Residue replacements in a nanobody modelled against an Acidocella GFA family protein

The target was a GFA family protein from Acidocella sp. The site combined hydrophobic strand residues with neighbouring loops, including the proline-rich C-terminal tail.

Target sequence: MNLPLTGGCACGQVRYECSAEPLFTAHCHCRDCQKAGGGQMSTVSGVPSAAMRLVQGETTSFHYAGSSGKGIDRHFCATCGARLFSDHAGAMPGVTFIAVGNLDEPARVTPQMHIFTASAQPWATIPPDMPQFPGMPG

Starting binder, a nanobody (VHH) of 118 residues: QVQLVETGGGLVQAGGSLRLSCATSGFDLIRSRNGWYRQAPGKERELVASIIGYRYTIYADSVKGRFTISRDNAKNTISLEMNSLKPDDTAVYYCNIKTGSGEKANNWGQGTQVTVSS

Predicted starting complex, target first:
């Protein structure tokens, strides 16, 4: 895969790069991902936090404690509202979760599984042959 | 159909090393959880190490820094390099591939015995 991965918000004010290949890409059905995007799930790529760099602009962040209390920081563009990535995940130290839709070339990643399906909404569509896990596969 | 076959177990002195290998067929390893579990006599089966997705790895606290899980997608093999072995590592080691939810999505090998003598 050609690196860096590049992305940004809808209005162009915030830009980032990732210098490493994703650790995984998944459709996450946890309640935070549902509330963050306002839909059934969020598609995220987990990358090493050390590989992430803001190259233009700044994000606004919101801390979400979650049901575990371990927390995560959600980053978004304050001008256009685009959710870009989340970091400081207590449950997965050193991993940043990129919202895949904000990559410049989102087709370069392929979701491998559905995770946190225990909190999936009854109307959410999960293909029967797609791997799914009630929480993290672990 | 699908197959998982473990090899590489045996008897080793404390401080020694072993490399376990799991030959697989019929799986898409990148789209599954691939792992090694172990079960000592009288104990429950426990996670040793796993790979999720491309390269996200998880290790049990008791083996961190000593064991390394790896996967060769071209050869359809999952390996466990075990260094600095202790008598407490004595167990039957099982290869596991979980392709999703449900019982038939959880696939186990027959196991390979690892015995660490003091």
């Amino acid at each position: 895969m050609n690196l860096p991965l590049t992305g940004g918000c809808a209005c162009g004010q915030v830009r980032y790069e990732c210098s490493a290949e994703p650790l995984f890409t998944a459709h996450c059905h946890c309640r935070d991902c549902q509330k963050a995007g306002g839909g059934q799930m969020s598609t995220v790529s987990g990358v090493p936090s050390a590989a992430m760099r803001l190259v233009q602009g700044e994000t606004t962040s919101f801390h979400y404690a979650g049901s575990s209390g371990k927390g995560i920081d959600r980053h978004f563009c304050a001008t256009c509202g685009a959710r870009l990535f989340s970091d400081h995940a207590g449950a997965m130290p050193g991993v940043t979760f990129i919202a895949v839709g904000n990559l410049d070339e989102p087709a370069r990643v392929t979701p491998q599984m559905h995770i946190f399906t225990a909190s999936a909404q009854p109307w959410a569509t999960i293909p029967p042959d797609m791997p799914q896990f009630p929480g993290m596969p672990g | 159909q699908v197959q998982l076959v473990e090899t590489g177990g045996g008897l080793v002195q404390a401080g020694g090393s072993l490399r376990l290998s799991c030959a697989t067929s019929g799986f898409d390893l990148i789209r599954s959880r691939n792992g090694w579990y172990r079960q000592a006599p009288g104990k429950e089966r426990e996670l040793v190490a796993s790979i999720i997705g491309y390269r996200y790895t998880i290790y049990a606290d008791s083996v961190k820094g000593r064991f390394t899980i790896s996967r060769d997608n071209a050869k359809n093999t999952i390996s466990l390099e075990m260094n600095s072995l202790k008598p407490d590592d004595t167990a039957v080691y099982y290869c596991n591939i979980k392709t999703g939810s449900g019982e038939k999505a959880n696939n186990w090998g027959q196991g390979t015995q690892v015995t660490v003598s003091s």

All structures and outcomes were computed, and none was measured in a laboratory. Numbering is sequential along each chain and follows no antibody scheme. Every replacement was made in the binder, and each variant was built on and compared with the reference, the best design up to that point.

With Thr99Ile and Ser101Leu in CDR3, the nanobody was predicted to be a weaker binder. Its Thr99 had only grazed target Pro131 and Gln132, while its Ser101 had formed a backbone-to-backbone hydrogen bond with that glutamine. The variant could not be placed reliably, so the effects of the two hydrophobic side chains remained unresolved.

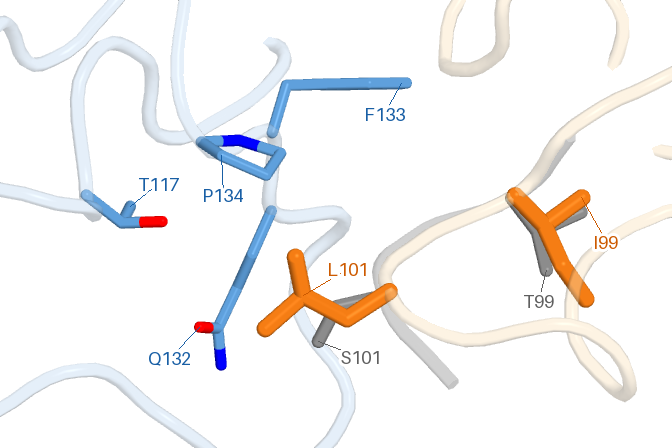
Ser101Leu and Thr99Ile near target Gln132, Phe133 and Pro134, with old side chains gray, new ones orange and target residues blue. Each close-up shows one of several predicted models, with close polar atoms joined by dashes; the text follows the consensus of the predictions, so the two can differ.

For Ser101Tyr alone, predicted binding deteriorated relative to the reference, and no dependable binding mode emerged. The serine's bond to target Gln132 had used only backbone atoms, so a bulky side chain may have hindered the close approach of the two chains, as leucine might also have done.

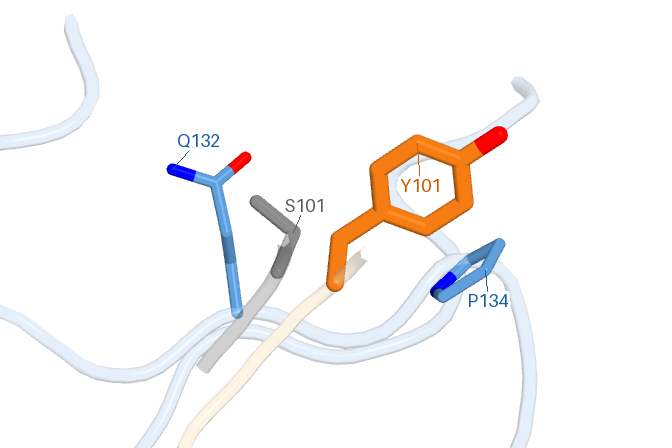
Ser101Tyr beside target Gln132 and Pro134.

Arg33Val, Lys98Tyr and Gly100Ser together made the modelled nanobody bind worse. Binder Arg33 and Lys98 had both rested against target Phe133, which Gly100 touched lightly. Changing all three may have disturbed the fit around this ring, but the new complex was too uncertain to show how.

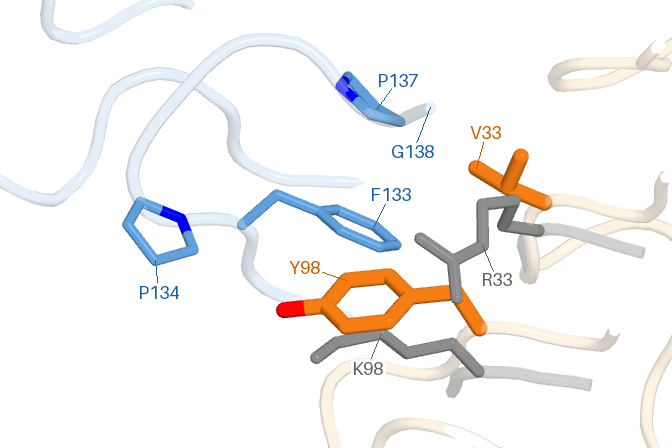
Arg33Val and Lys98Tyr with target Phe133, Pro134, Pro137 and Gly138.

The variant carrying Arg33Tyr, Tyr54His and Tyr56Ser was expected to bind more loosely than the reference. In CDR2, Tyr54 had lain against target Leu23 and Gln112, and Tyr56 against target Leu23, Phe24 and Met92. Smaller, more polar residues would plausibly cover this largely hydrophobic patch less well, although no trustworthy structure was obtained and no replacement was isolated.

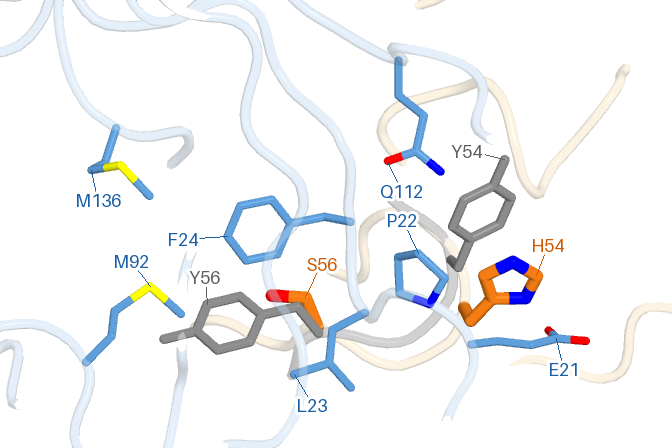
Tyr54His and Tyr56Ser with target Leu23, Phe24, Met92 and Gln112.

Introducing Gly53Ala, Tyr56His and Thr99Arg produced a decline in predicted binding and left the binder's position unsettled. Its Gly53 had sat just within reach of target Leu23, Phe24, Gln112 and Met113. Crowding by the added methyl group or loss of the Tyr56 packing could account for the result, as could the new charge in CDR3.

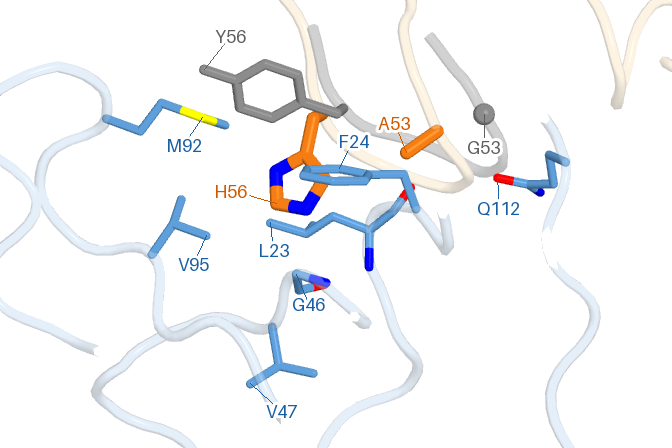
Tyr56His and Gly53Ala, overlaid on the earlier design's pose, near target Leu23, Phe24, Met92 and Val95.

Arg33Tyr on its own raised predicted binding greatly, and this variant became the reference. The CDR1 arginine had contacted target Phe133 and Pro137, whereas the tyrosine lay against Pro137 and the terminal Gly138. Aromatic rings stack well on proline, which may explain the gain. Binder Lys98 left target Phe133 and hydrogen-bonded to the Gly138 backbone, the backbone of binder Ile30 bonded to target Gln112, and binder Arg55 shifted a hydrogen bond from the backbone of target Pro22 to that of Glu21. The earlier loss with Arg33Tyr therefore probably arose from the accompanying CDR2 replacements.

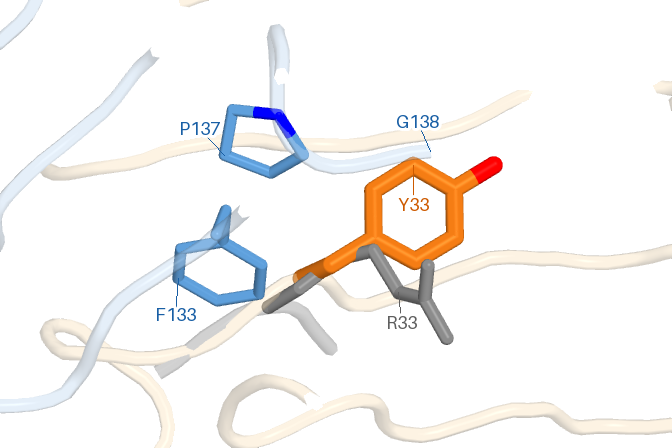
Arg33Tyr with target Phe133, Pro137 and Gly138.

With Tyr33Trp, Thr99Trp and Gly100Ser, the nanobody ended up a weaker binder in the prediction. Its Trp33 kept the contacts with target Pro137 and Gly138, and its Trp99 leaned on target Pro131. However, hydrogen bonds from binder Ile30, Lys98 and Ser101 to target Gln112, Gly138 and Gln132, respectively, disappeared. The added bulk may have bought packing at the expense of these bonds.

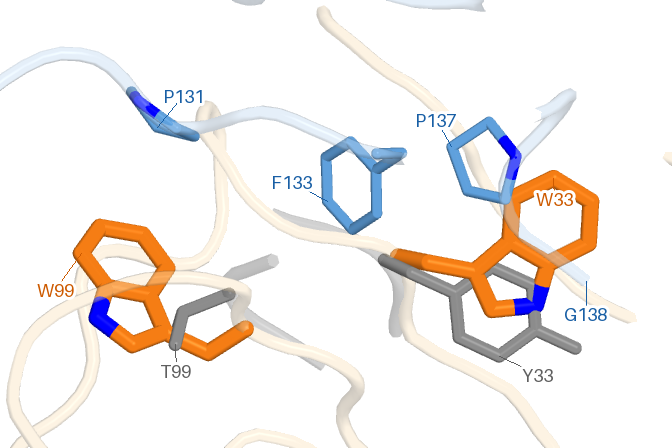
Tyr33Trp and Thr99Trp with target Pro131, Phe133, Pro137 and Gly138.

For Tyr33Arg, Arg55Lys and Gly100Val, computed binding deteriorated sharply, and the complex could not be modelled with confidence. Removing the tyrosine from target Pro137 and Gly138 undid the earlier favorable replacement and was the likeliest cause, though the other two may have contributed.

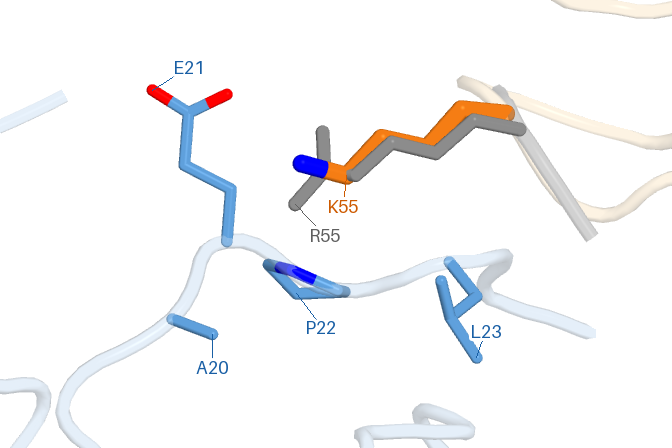
Arg55Lys beside target Ala20, Glu21, Pro22 and Leu23.

Ile58Asn and Ala105Gly made the modelled nanobody bind better, and both were carried forward. Neither position had a persistent target contact before or after. Binder Arg55 returned its hydrogen bond from the backbone of target Glu21 to that of Pro22, while binder Ile30 and Ser101 lost their backbone bonds to the target. These contacts did not explain the improvement.

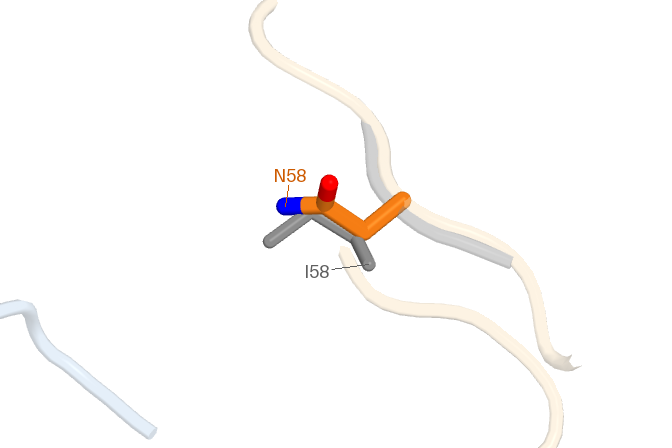
Ile58Asn, with no target residue close enough to be drawn.

The variant with Tyr33Arg, Gly53Ser and Tyr54Phe was expected to bind far more loosely than the reference and had no well-defined placement. It again lacked the ring facing target Pro137. Phenylalanine could in principle preserve the packing and backbone bond of binder Tyr54 with target Leu23, but neither its effect nor the serine's could be separated from the reversion.

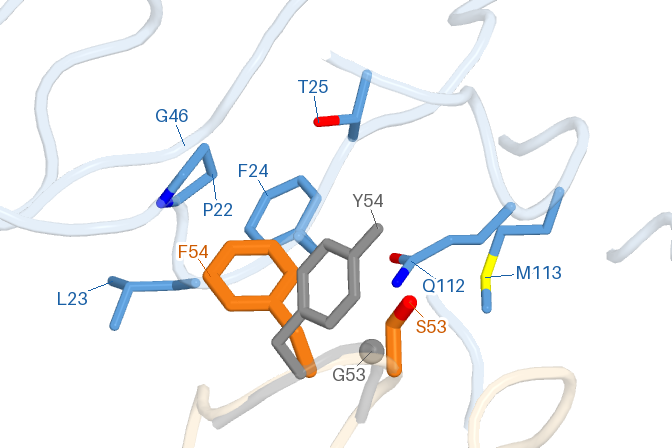
Tyr54Phe and Gly53Ser, overlaid on the earlier design's pose, near target Leu23, Phe24, Gln112 and Met113.

Introducing Lys104Arg gave essentially no shift in predicted binding, and the reference was kept. Neither side chain engaged the target steadily from this CDR3 position, and the exchange conserved the positive charge.

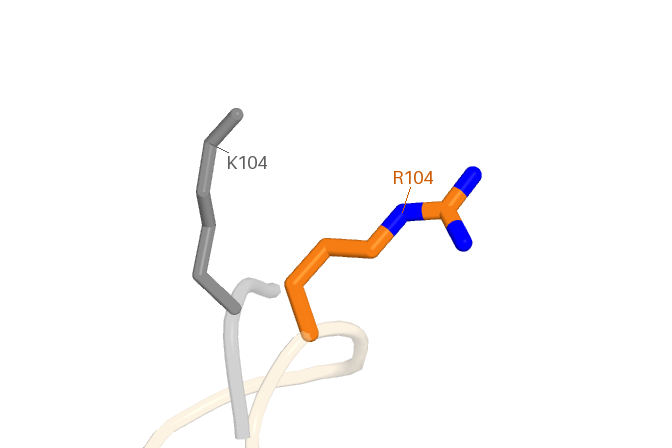
Lys104Arg, with no target residue within drawing distance.

Ile52Lys lowered predicted binding severely, leaving no credible arrangement of the complex. The CDR2 isoleucine had nestled against target Met113 and Pro137, bridging a loop and the tail. Lysine probably removed this hydrophobic fit and placed a charge where it would be costly to bury.

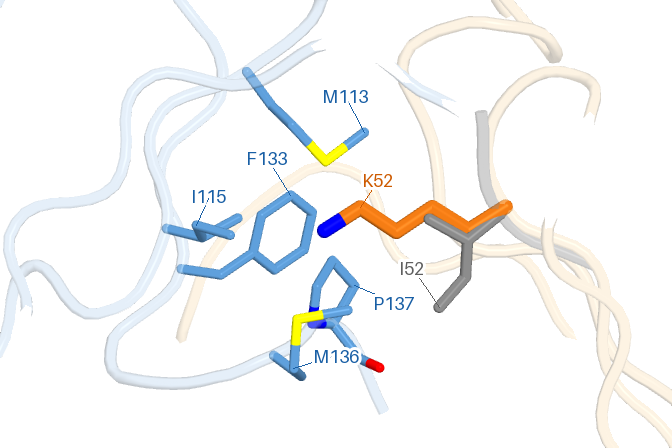
Ile52Lys, overlaid on the earlier design's pose, among target Met113, Ile115, Phe133, Met136 and Pro137.

With Arg55Lys alone, the nanobody was predicted to bind much like the reference, which was retained. The arginine's salt bridge to target Glu21 and hydrogen bond to the Pro22 backbone were lost, but lysine kept the backbone pairing and packing with target Leu23. The polar contacts of the arginine side chain thus appeared dispensable.

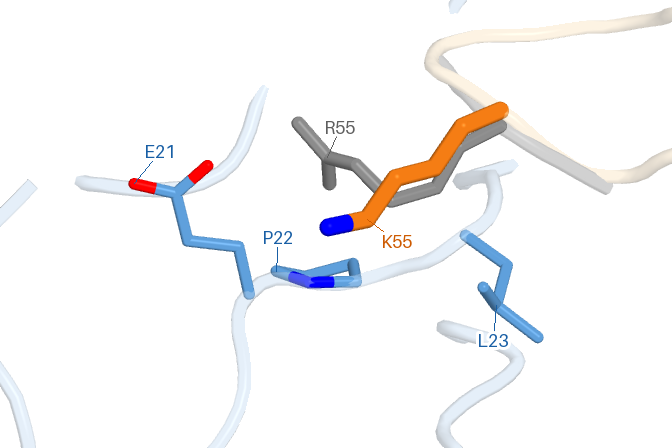
Arg55Lys with target Glu21, Pro22 and Leu23.

For Gly53Tyr, Arg55Lys and Thr99Ile, computed binding deteriorated greatly, and no reliable complex was found. Since Arg55Lys had been neutral alone, the other replacements were the likelier causes. A tyrosine may not have fitted where binder Gly53 approached target Leu23, Phe24, Gln112 and Met113.

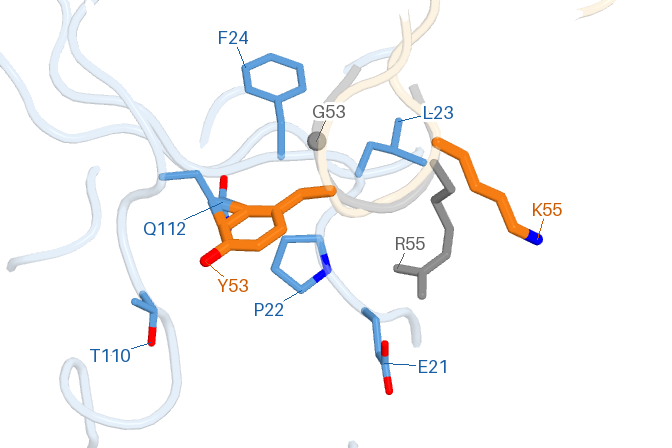
Gly53Tyr and Arg55Lys near target Glu21, Leu23, Phe24 and Gln112.

Arg31Pro, Gly53Arg and Tyr56Ser made the modelled nanobody bind much worse, with its orientation left in doubt. Binder Arg31 had rested on target Gln112 and Pro131, and binder Tyr56 on target Leu23, Phe24 and Met92. Lost packing, a proline constraint in CDR1 and a large charged residue at position 53 were all plausible causes.

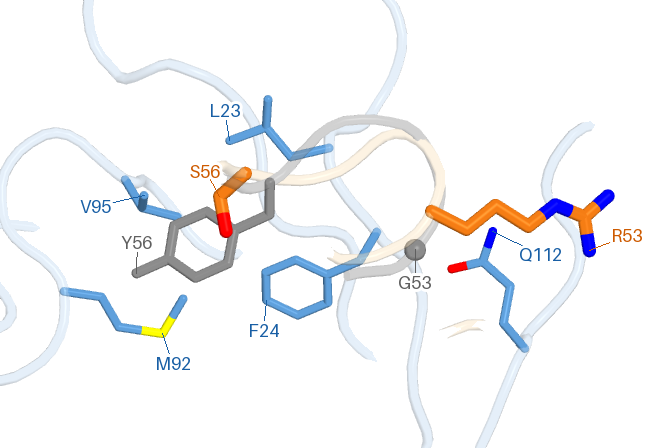
Tyr56Ser and Gly53Arg, overlaid on the earlier design's pose, near target Leu23, Phe24, Met92, Val95 and Gln112.

The variant with Asp28Asn, Ile30Thr and Gly102Thr was expected to bind more tightly and became the reference. Binder Ile30 had only brushed target Gln112 and Met113, whereas Thr30 hydrogen-bonded to Gln112 through its backbone. Binder positions 28 and 102 made no lasting contact in either form. A better-seated CDR1 may have helped, but the gain could not be assigned to one replacement.

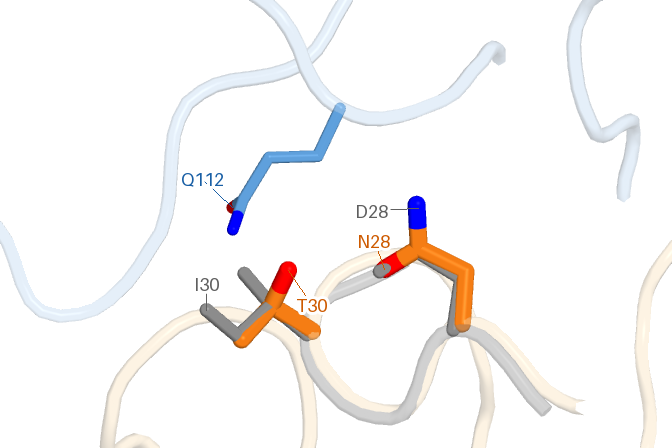
Ile30Thr and Asp28Asn with target Gln112.

Gly53Met and Gly100Asn lowered predicted binding greatly. Binder Met53 packed against target Phe24, Ala26, Gln112 and Met113, but the adjacent Ile52 lost its contact with Met113. Binder Gly100 had paired with the backbone of target Gln132, which Asn100 merely grazed, and binder Thr30 exchanged its backbone bond to target Gln112 for another hydrogen bond. New contacts from binder Arg31 to target Asp129 and binder Tyr54 to target Pro22 apparently did not compensate for those displaced.

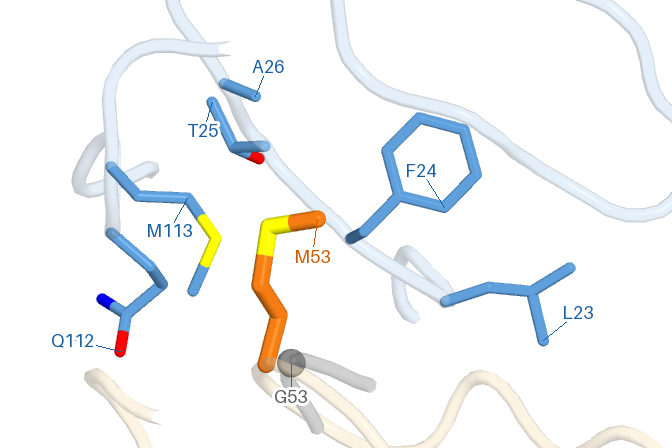
Gly53Met among target Phe24, Ala26, Gln112 and Met113.

The best design overall carried Asp28Asn, Ile30Thr, Arg33Tyr, Ile58Asn, Gly102Thr and Ala105Gly. It was predicted to bind far better than the starting nanobody, and its interface was modelled with moderate confidence.

Final sequence: QVQLVETGGGLVQAGGSLRLSCATSGFNLTRSYNGWYRQAPGKERELVASIIGYRYTNYADSVKGRFTISRDNAKNTISLEMNSLKPDDTAVYYCNIKTGSTEKGNNWGQGTQVTVSS

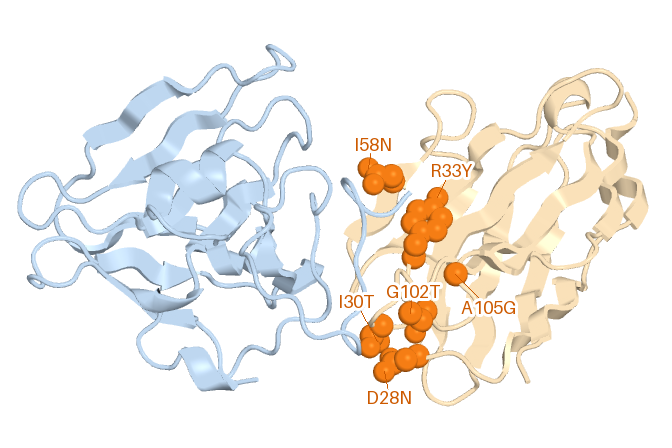
The whole final complex, with the target pale blue, the binder pale orange and side chains that differ from the start as orange spheres.

The predictions favored a binder that held both the target's tail and its hydrophobic strand patch. The clearest preferences, each supported by a single replacement, were tyrosine at binder position 33, against target Pro137 and Gly138, and hydrophobic isoleucine over lysine at position 52, against target Met113 and Pro137. Binder Tyr54 and Tyr56 together covered target Leu23, Phe24, Met92 and Val95, while position 55 accepted arginine or lysine, both pairing with the Leu23 backbone. Packing by binder Arg31 and hydrogen bonds from binder Thr30, Lys98 and Gly100 to target Gln112, Gly138 and Gln132, respectively, completed the interface.

The predictions disfavored arginine at binder position 33, a positive charge at 52 and bulk at 101. They also argued for keeping the glycines at 53 and 100 and avoiding smaller polar residues at 54 and 56, although these positions were changed only in combination with others.